Fitting a minibinder to an NmrA-like protein from Rhizoctonia solani

This site poses two chemical problems at once: covering greasy side chains on the target's helices, and satisfying the polar backbone along an exposed strand. The starting 66-residue minibinder lays a helix over the first surface and a strand beside the second. The structures and outcomes here are computed, so each effect on binding is a plausible estimate that no experiment has checked.

Target, an NmrA-like domain-containing protein: MSTKTVALAGANGYVGKAFAKEFLQQGLDLRILTRGESINSAPLQEFKSKGASLHAISYDDEASIVKALQGVDVVVSTVAGTALVSAQVPLIKAAKAAA

Starting binder: MSEEEEEEEMEERLKSLAKRLANILKKKGKAYPVLAFFPDVEDPELKREMMEIFEKVLDEYEKELQ

The predicted pose of the binder on its target:
């Protein structure tokens, strides 16, 4: 009966906006992982107004990601395809460490 | 098919994939590391390929649930 907490990376992109919107509509507890310079963007602030929480992370700082993943049930990534090394690999390492 | 029709089809397909994933997430127990990865790409043909790959990933997750 507990609500699932989902961490989503890449929510400001084309794919990520669609996932964030649907996850909120489906009643998931949405935790958006975003870089600090993006946190005040209009799309992310709109998701926050609809119930998402925004968590600033740095992909160069694994500990920042691990901290943001505390209590998360599932991690979903929609980061840019060009960000495999710069974002997706750090995200996988942090998710494994937080498990 | 016009470019506008292709974009609308992509948006509907993406919405459908997001719904399938959301349903999986509601049923799945705690899962680490990353459960799902759908890279955001700009090229329309590569987007279609990523959607096809992601559909296969969702098929496998759904088999695991029942």

Every mutant changes the binder, and is built on and compared with the best design so far.

Problem: Binder strand residue Phe37 packs against target Ser77, Leu84 and Gln88. What does p.Phe37Asn do?

Solution: Computed binding is about unchanged, and the starting design stays. Asn37 only grazes target Ser77 and Gln88, so the ring seems dispensable.

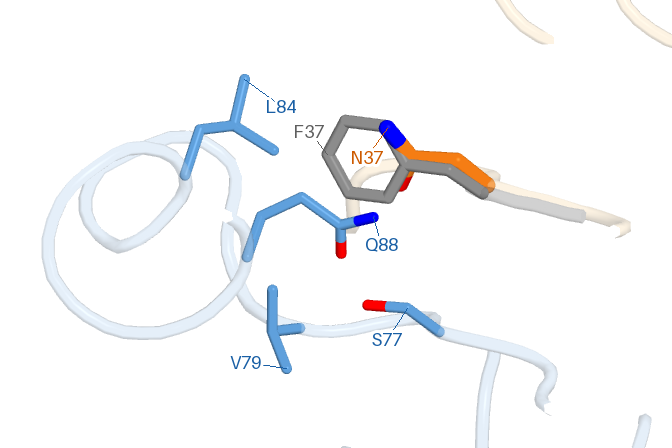
p.Phe37Asn near target Ser77, Leu84 and Gln88, with the old side chain gray, the new one orange and target residues blue. These views use one predicted model apiece and draw its polar contacts as dashes; the text counts only contacts that most of the models share.

Problem: Lys47, in the binder's second helix, rests on target Tyr14. How does p.Lys47Arg fare?

Solution: It is predicted to strengthen binding and is carried forward. Arg47 keeps the contact, its flat guanidinium group perhaps suiting the aromatic ring better. Binder Met10 also packs on that tyrosine now, while Asp40 no longer does.

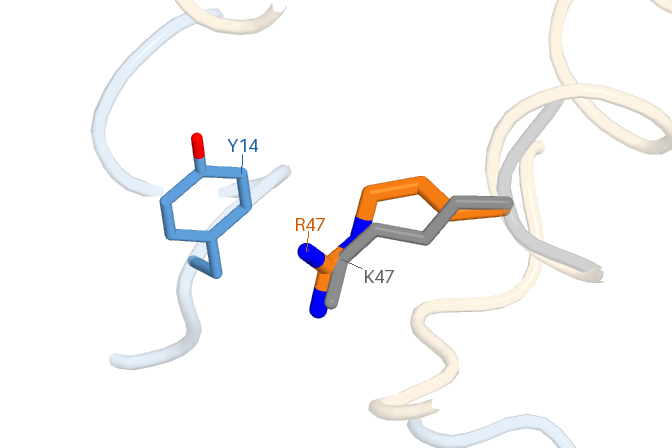
p.Lys47Arg beside target Tyr14.

Problem: Glu7, in the binder's first helix, packs against and hydrogen-bonds to target Tyr14. Loop residue Tyr32 bonds to the backbone of target Val72 and touches Ala99. What follows from p.Glu7Trp + p.Tyr32Ile?

Solution: Computed binding goes down sharply. Trp7 finds no lasting contact, and Ile32 merely brushes the target strand. Both side-chain hydrogen bonds vanish, and either loss could matter.

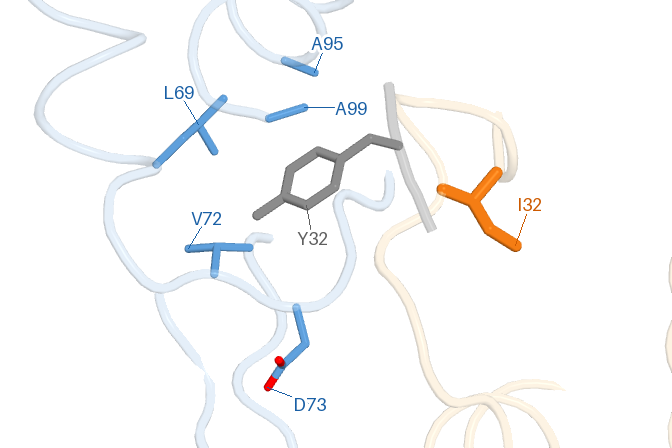
p.Tyr32Ile near target Val72, Asp73 and Ala99.

Problem: Ala18, in the binder's first helix, sits against target Phe19 and Glu22. What about p.Ala18Arg?

Solution: The mutant is far inferior by the score, and the complex cannot be modelled reliably. Arginine might pair with the glutamate, but probably lacks room between the helices.

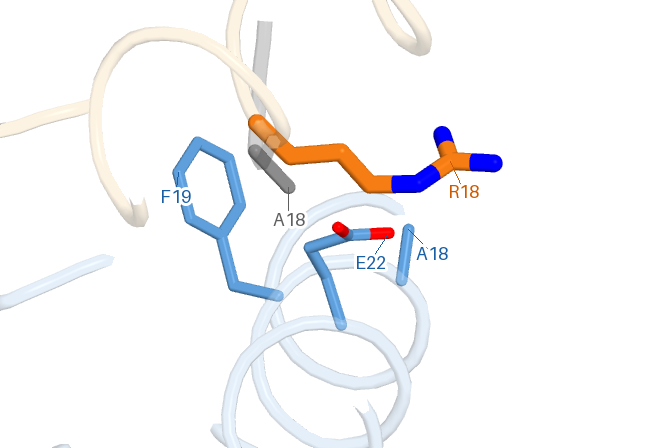
p.Ala18Arg near target Ala18, Phe19 and Glu22.

Problem: Binder Glu7 bonds to target Tyr14, while loop residue Gly29 has no stable contact. How does p.Glu7Val + p.Gly29Tyr compare?

Solution: The pair is predicted to weaken binding. Tyr29 reaches target Lys4, Asp73 and Val74, but Val7 loses the tyrosine, and the backbones of binder Lys26 and Lys28 release target Lys4. The lost hydrogen bonds may outweigh the added packing.

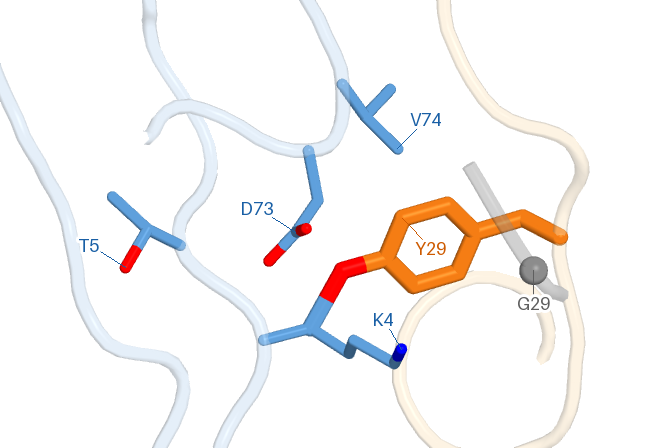
p.Gly29Tyr near target Lys4, Asp73 and Val74.

Problem: Leu25, late in the binder's first helix, packs against target Val6 and Val74. Does p.Leu25Ile matter?

Solution: Computed binding goes up, making this the best design so far. Ile25 keeps both valines and adds target Lys4 and Leu28. Its branching apparently fits this largely hydrophobic patch more closely.

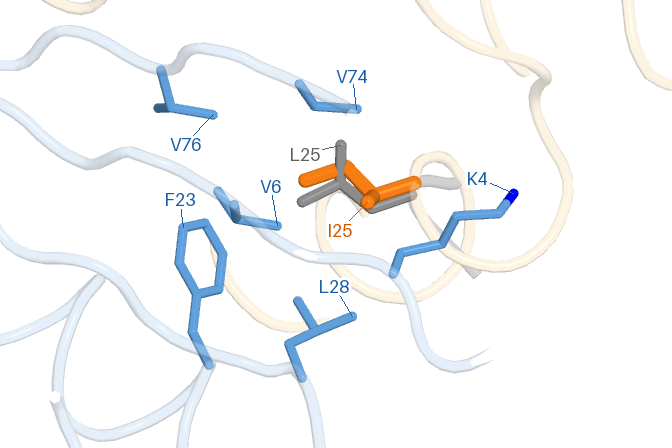
p.Leu25Ile among target Lys4, Val6, Leu28 and Val74.

Problem: Binder Phe37 lies against target Ser77, Leu84 and Gln88. Loop residue Asp40 touches target Val15 and hydrogen-bonds to the backbone of Tyr14, Val79 and Gly81. What does p.Phe37Pro + p.Asp40Lys do?

Solution: It is predicted to destabilize the complex greatly. Pro37 makes no lasting contact, and Lys40 only skims target Ala80. Proline may distort the strand, and lysine cannot accept hydrogen bonds as a carboxylate does; their effects cannot be separated here.

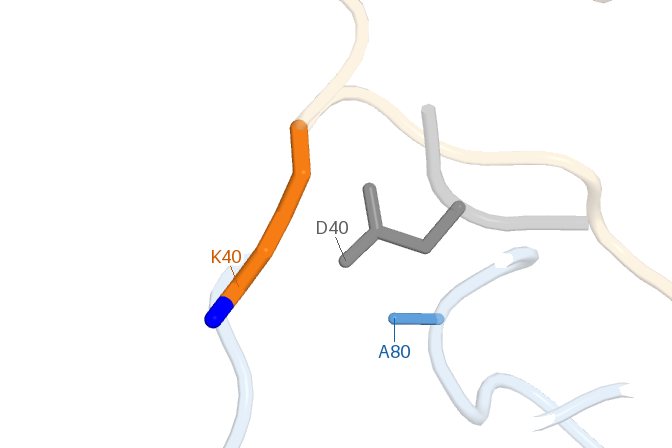
p.Asp40Lys near target Ala80, with the old binder laid onto the new pose.

Problem: Lys26, ending the binder's first helix, hydrogen-bonds to target Gln26, packs against it and Leu28, and bonds through its backbone to Lys4. What happens with p.Lys26Thr?

Solution: The score hardly moves, and lysine stays. Thr26 retains only the backbone bond, suggesting that the side-chain contacts contribute little.

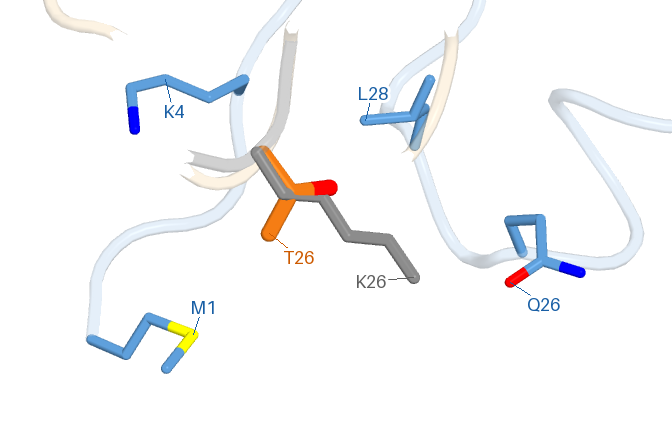
p.Lys26Thr near target Lys4, Gln26 and Leu28.

Problem: Binder Lys26 has those same contacts, while Phe38 covers target Val15 and Phe19 and pairs backbones with Ser77. How does p.Lys26Tyr + p.Phe38Trp fare?

Solution: Predicted binding weakens markedly. Tyr26 reaches target Met1 and Gly27 but loses the backbone bond to Lys4, and Trp38 loses target Val15. Either larger side chain could be upsetting the fit.

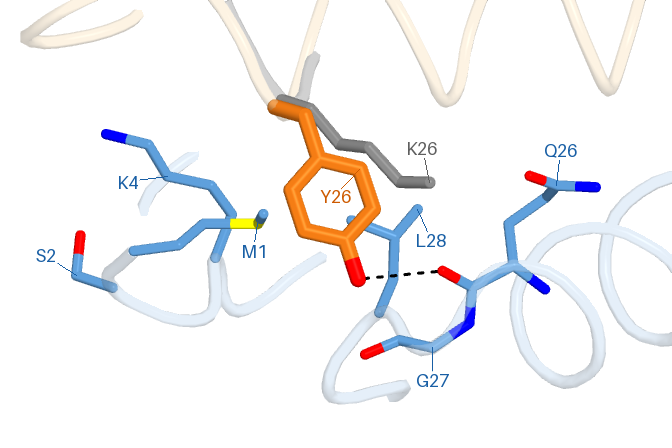
p.Lys26Tyr near target Met1, Gln26, Gly27 and Leu28.

Problem: In the binder strand, Leu35 touches target Val74 and pairs backbones with Val75, while Phe37 contacts target Ser77, Leu84 and Gln88. What comes of p.Leu35Gln + p.Phe37Asn?

Solution: This mutant is superior by the score, and both substitutions are kept. Gln35 packs against target Val75 and Ile92, and Asn37 hydrogen-bonds to target Gln88. Binder Val34 and Ala36 now pair with target Val75, suggesting a better-aligned strand. Asn37 alone was neutral in an earlier background, so the gain may come from Gln35 or from the combination.

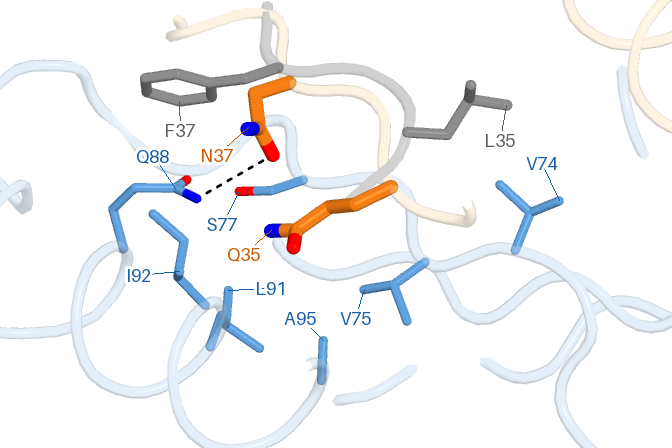
p.Leu35Gln + p.Phe37Asn near target Val75, Gln88 and Ile92.

Problem: Binder Ala36 pairs backbones with target Val75 and Ser77, and loop residue Val41 grazes target Gly81. What does p.Ala36Leu + p.Val41Ser do?

Solution: Computed binding goes down. Leu36 keeps the pairing, Ser41 has no stable contact, and binder Asn37 loses its hydrogen bond to target Gln88. Extra bulk may nudge the strand, though Ser41 could also be responsible.

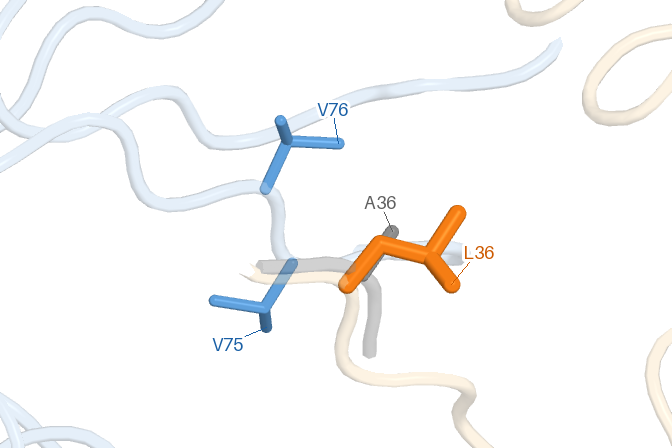
p.Ala36Leu beside target Val75 and Val76.

Problem: Binder loop residue Pro33 now has no consistent target contact. What is the effect of p.Pro33Phe?

Solution: It is predicted to destabilize the complex, although Phe33 packs against target Val72, Val75, Ala95 and Ala99. The contacts do not explain this; proline's rigidity may help shape the loop.

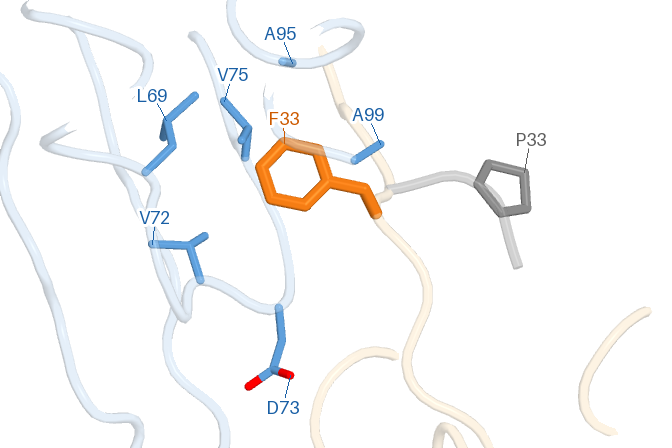
p.Pro33Phe near target Val72, Val75, Ala95 and Ala99, with the old binder laid onto the new pose.

Problem: Glu52, in the binder's second helix, makes no lasting target contact. How does p.Glu52Asp compare?

Solution: The two score about alike, and glutamate stays. Asp52 keeps the charge and likewise sits away from the interface.

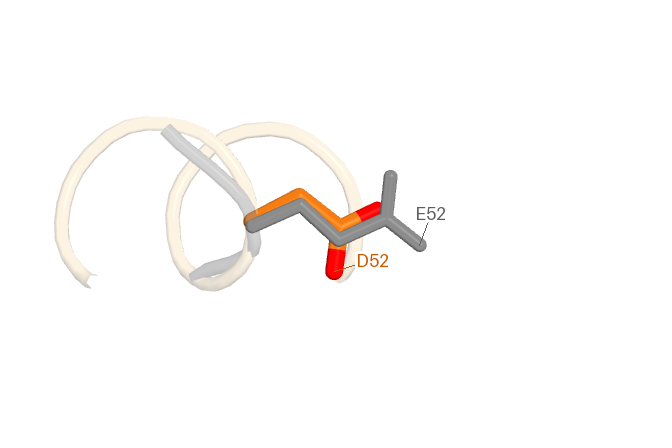
p.Glu52Asp, with no target residue close enough to draw.

Problem: Binder loop residue Ala31 has no stable contact either. What about p.Ala31Phe?

Solution: The mutant is inferior by the score. Phe31 reaches target Val74, but binder Lys26 and Lys28 lose their backbone bonds to target Lys4. The ring probably displaces the loop.

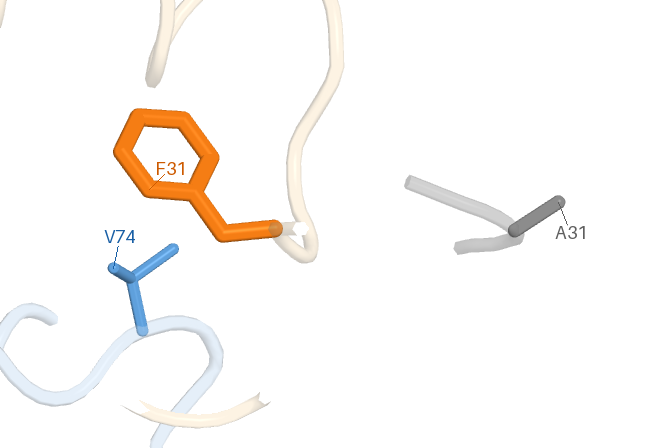
p.Ala31Phe beside target Val74, with the old binder laid onto the new pose.

Problem: Asn23, in the binder's first helix, just brushes target Gln26. What does p.Asn23Lys change?

Solution: Predicted binding stays level, and the substitution is not kept. Lys23 has no lasting contact, as expected at a peripheral position, and binder Gln35 slips off target Ile92 without evident cost.

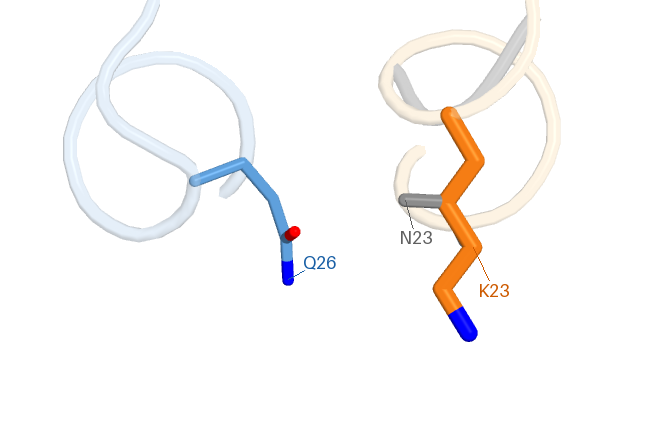
p.Asn23Lys near target Gln26.

Problem: Glu12, in the same binder helix, has no regular target partner. How does p.Glu12Lys fare?

Solution: Computed binding falls. Lys12 also lacks a partner, so the effect seems indirect. Binder Lys15 gains a salt bridge to target Glu22, but binder Lys28, Phe38 and Phe54 lose contact with target Lys4, Val15 and Phe19, respectively.

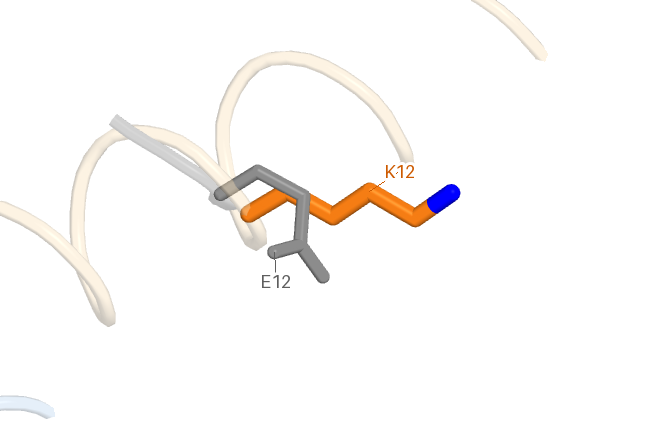
p.Glu12Lys, with no target residue close enough to draw.

Problem: Binder loop residue Lys28 touches target Val74 and bonds through its backbone to Lys4, while Ala36 pairs with the target strand. What follows from p.Lys28Ile + p.Ala36Leu?

Solution: Binding is predicted to weaken. Both keep their backbone bonds, but Ile28 leaves target Val74, binder Lys26 releases target Lys4, and binder Asn37 again loses its bond to target Gln88. That repetition casts suspicion on Leu36, which is never tested alone.

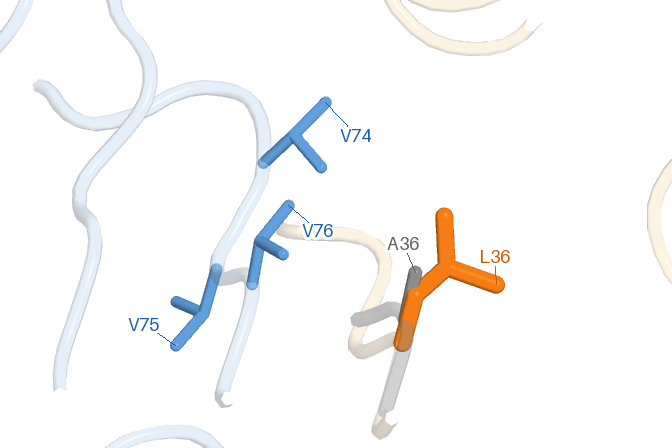
p.Ala36Leu beside target Val74, Val75 and Val76.

Problem: Binder Ala18 still rests on target Phe19 and Glu22. What does p.Ala18Ser do?

Solution: It is inferior by the score, though Ser18 keeps both contacts. A hydroxyl may be costly to bury here, and serine favors helices less than alanine does.

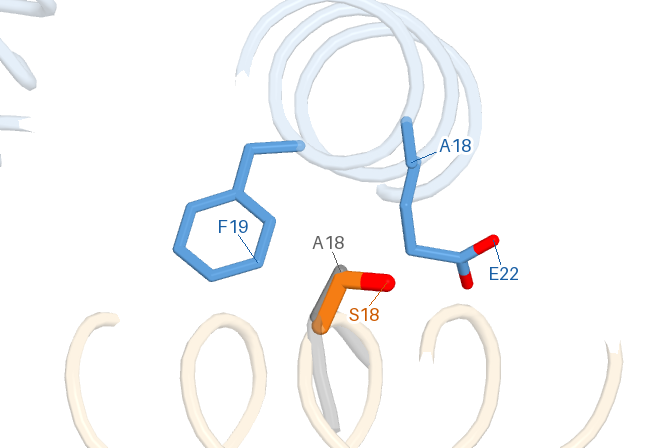
p.Ala18Ser near target Phe19 and Glu22.

The best design overall carries p.Leu25Ile + p.Leu35Gln + p.Phe37Asn + p.Lys47Arg. It is far superior to the start by the score, and its interface is predicted with confidence.

Final binder: MSEEEEEEEMEERLKSLAKRLANIIKKKGKAYPVQANFPDVEDPELRREMMEIFEKVLDEYEKELQ

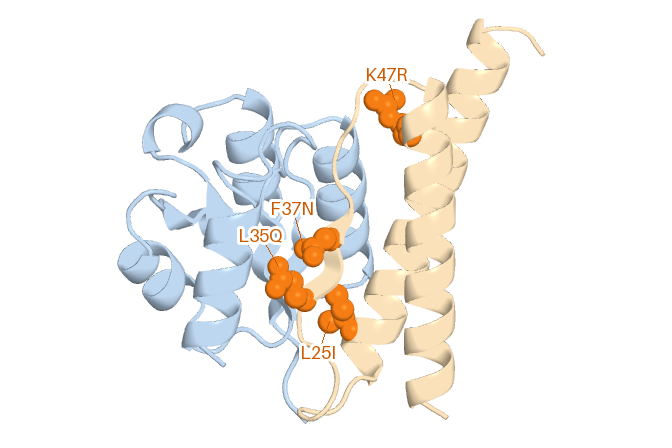
The final complex, with the target pale blue, the binder pale orange and the changed side chains as orange spheres.

The predictions favor a hydrophobic binder face against target Val15, Phe19 and Phe23, supplied by Leu14, Leu21, Phe38 and Phe54. They prefer a small, nonpolar alanine at binder position 18, isoleucine at 25 against target Val6, Leu28 and Val74, and arginine at 47 against target Tyr14.

They also favor backbone pairing with target Val75 and Ser77, the binder amides Gln35 and Asn37 together facing target Ile92 and Gln88, and binder Asp40 bonded to the target backbone. Backbone bonds from binder positions 26 and 28 to target Lys4 appear worth preserving. The predictions discourage aromatic bulk at binder positions 31 and 33, charge reversal at 12 and, less certainly, enlarging 29, 36 or 38 or replacing Glu7, Tyr32 or Asp40.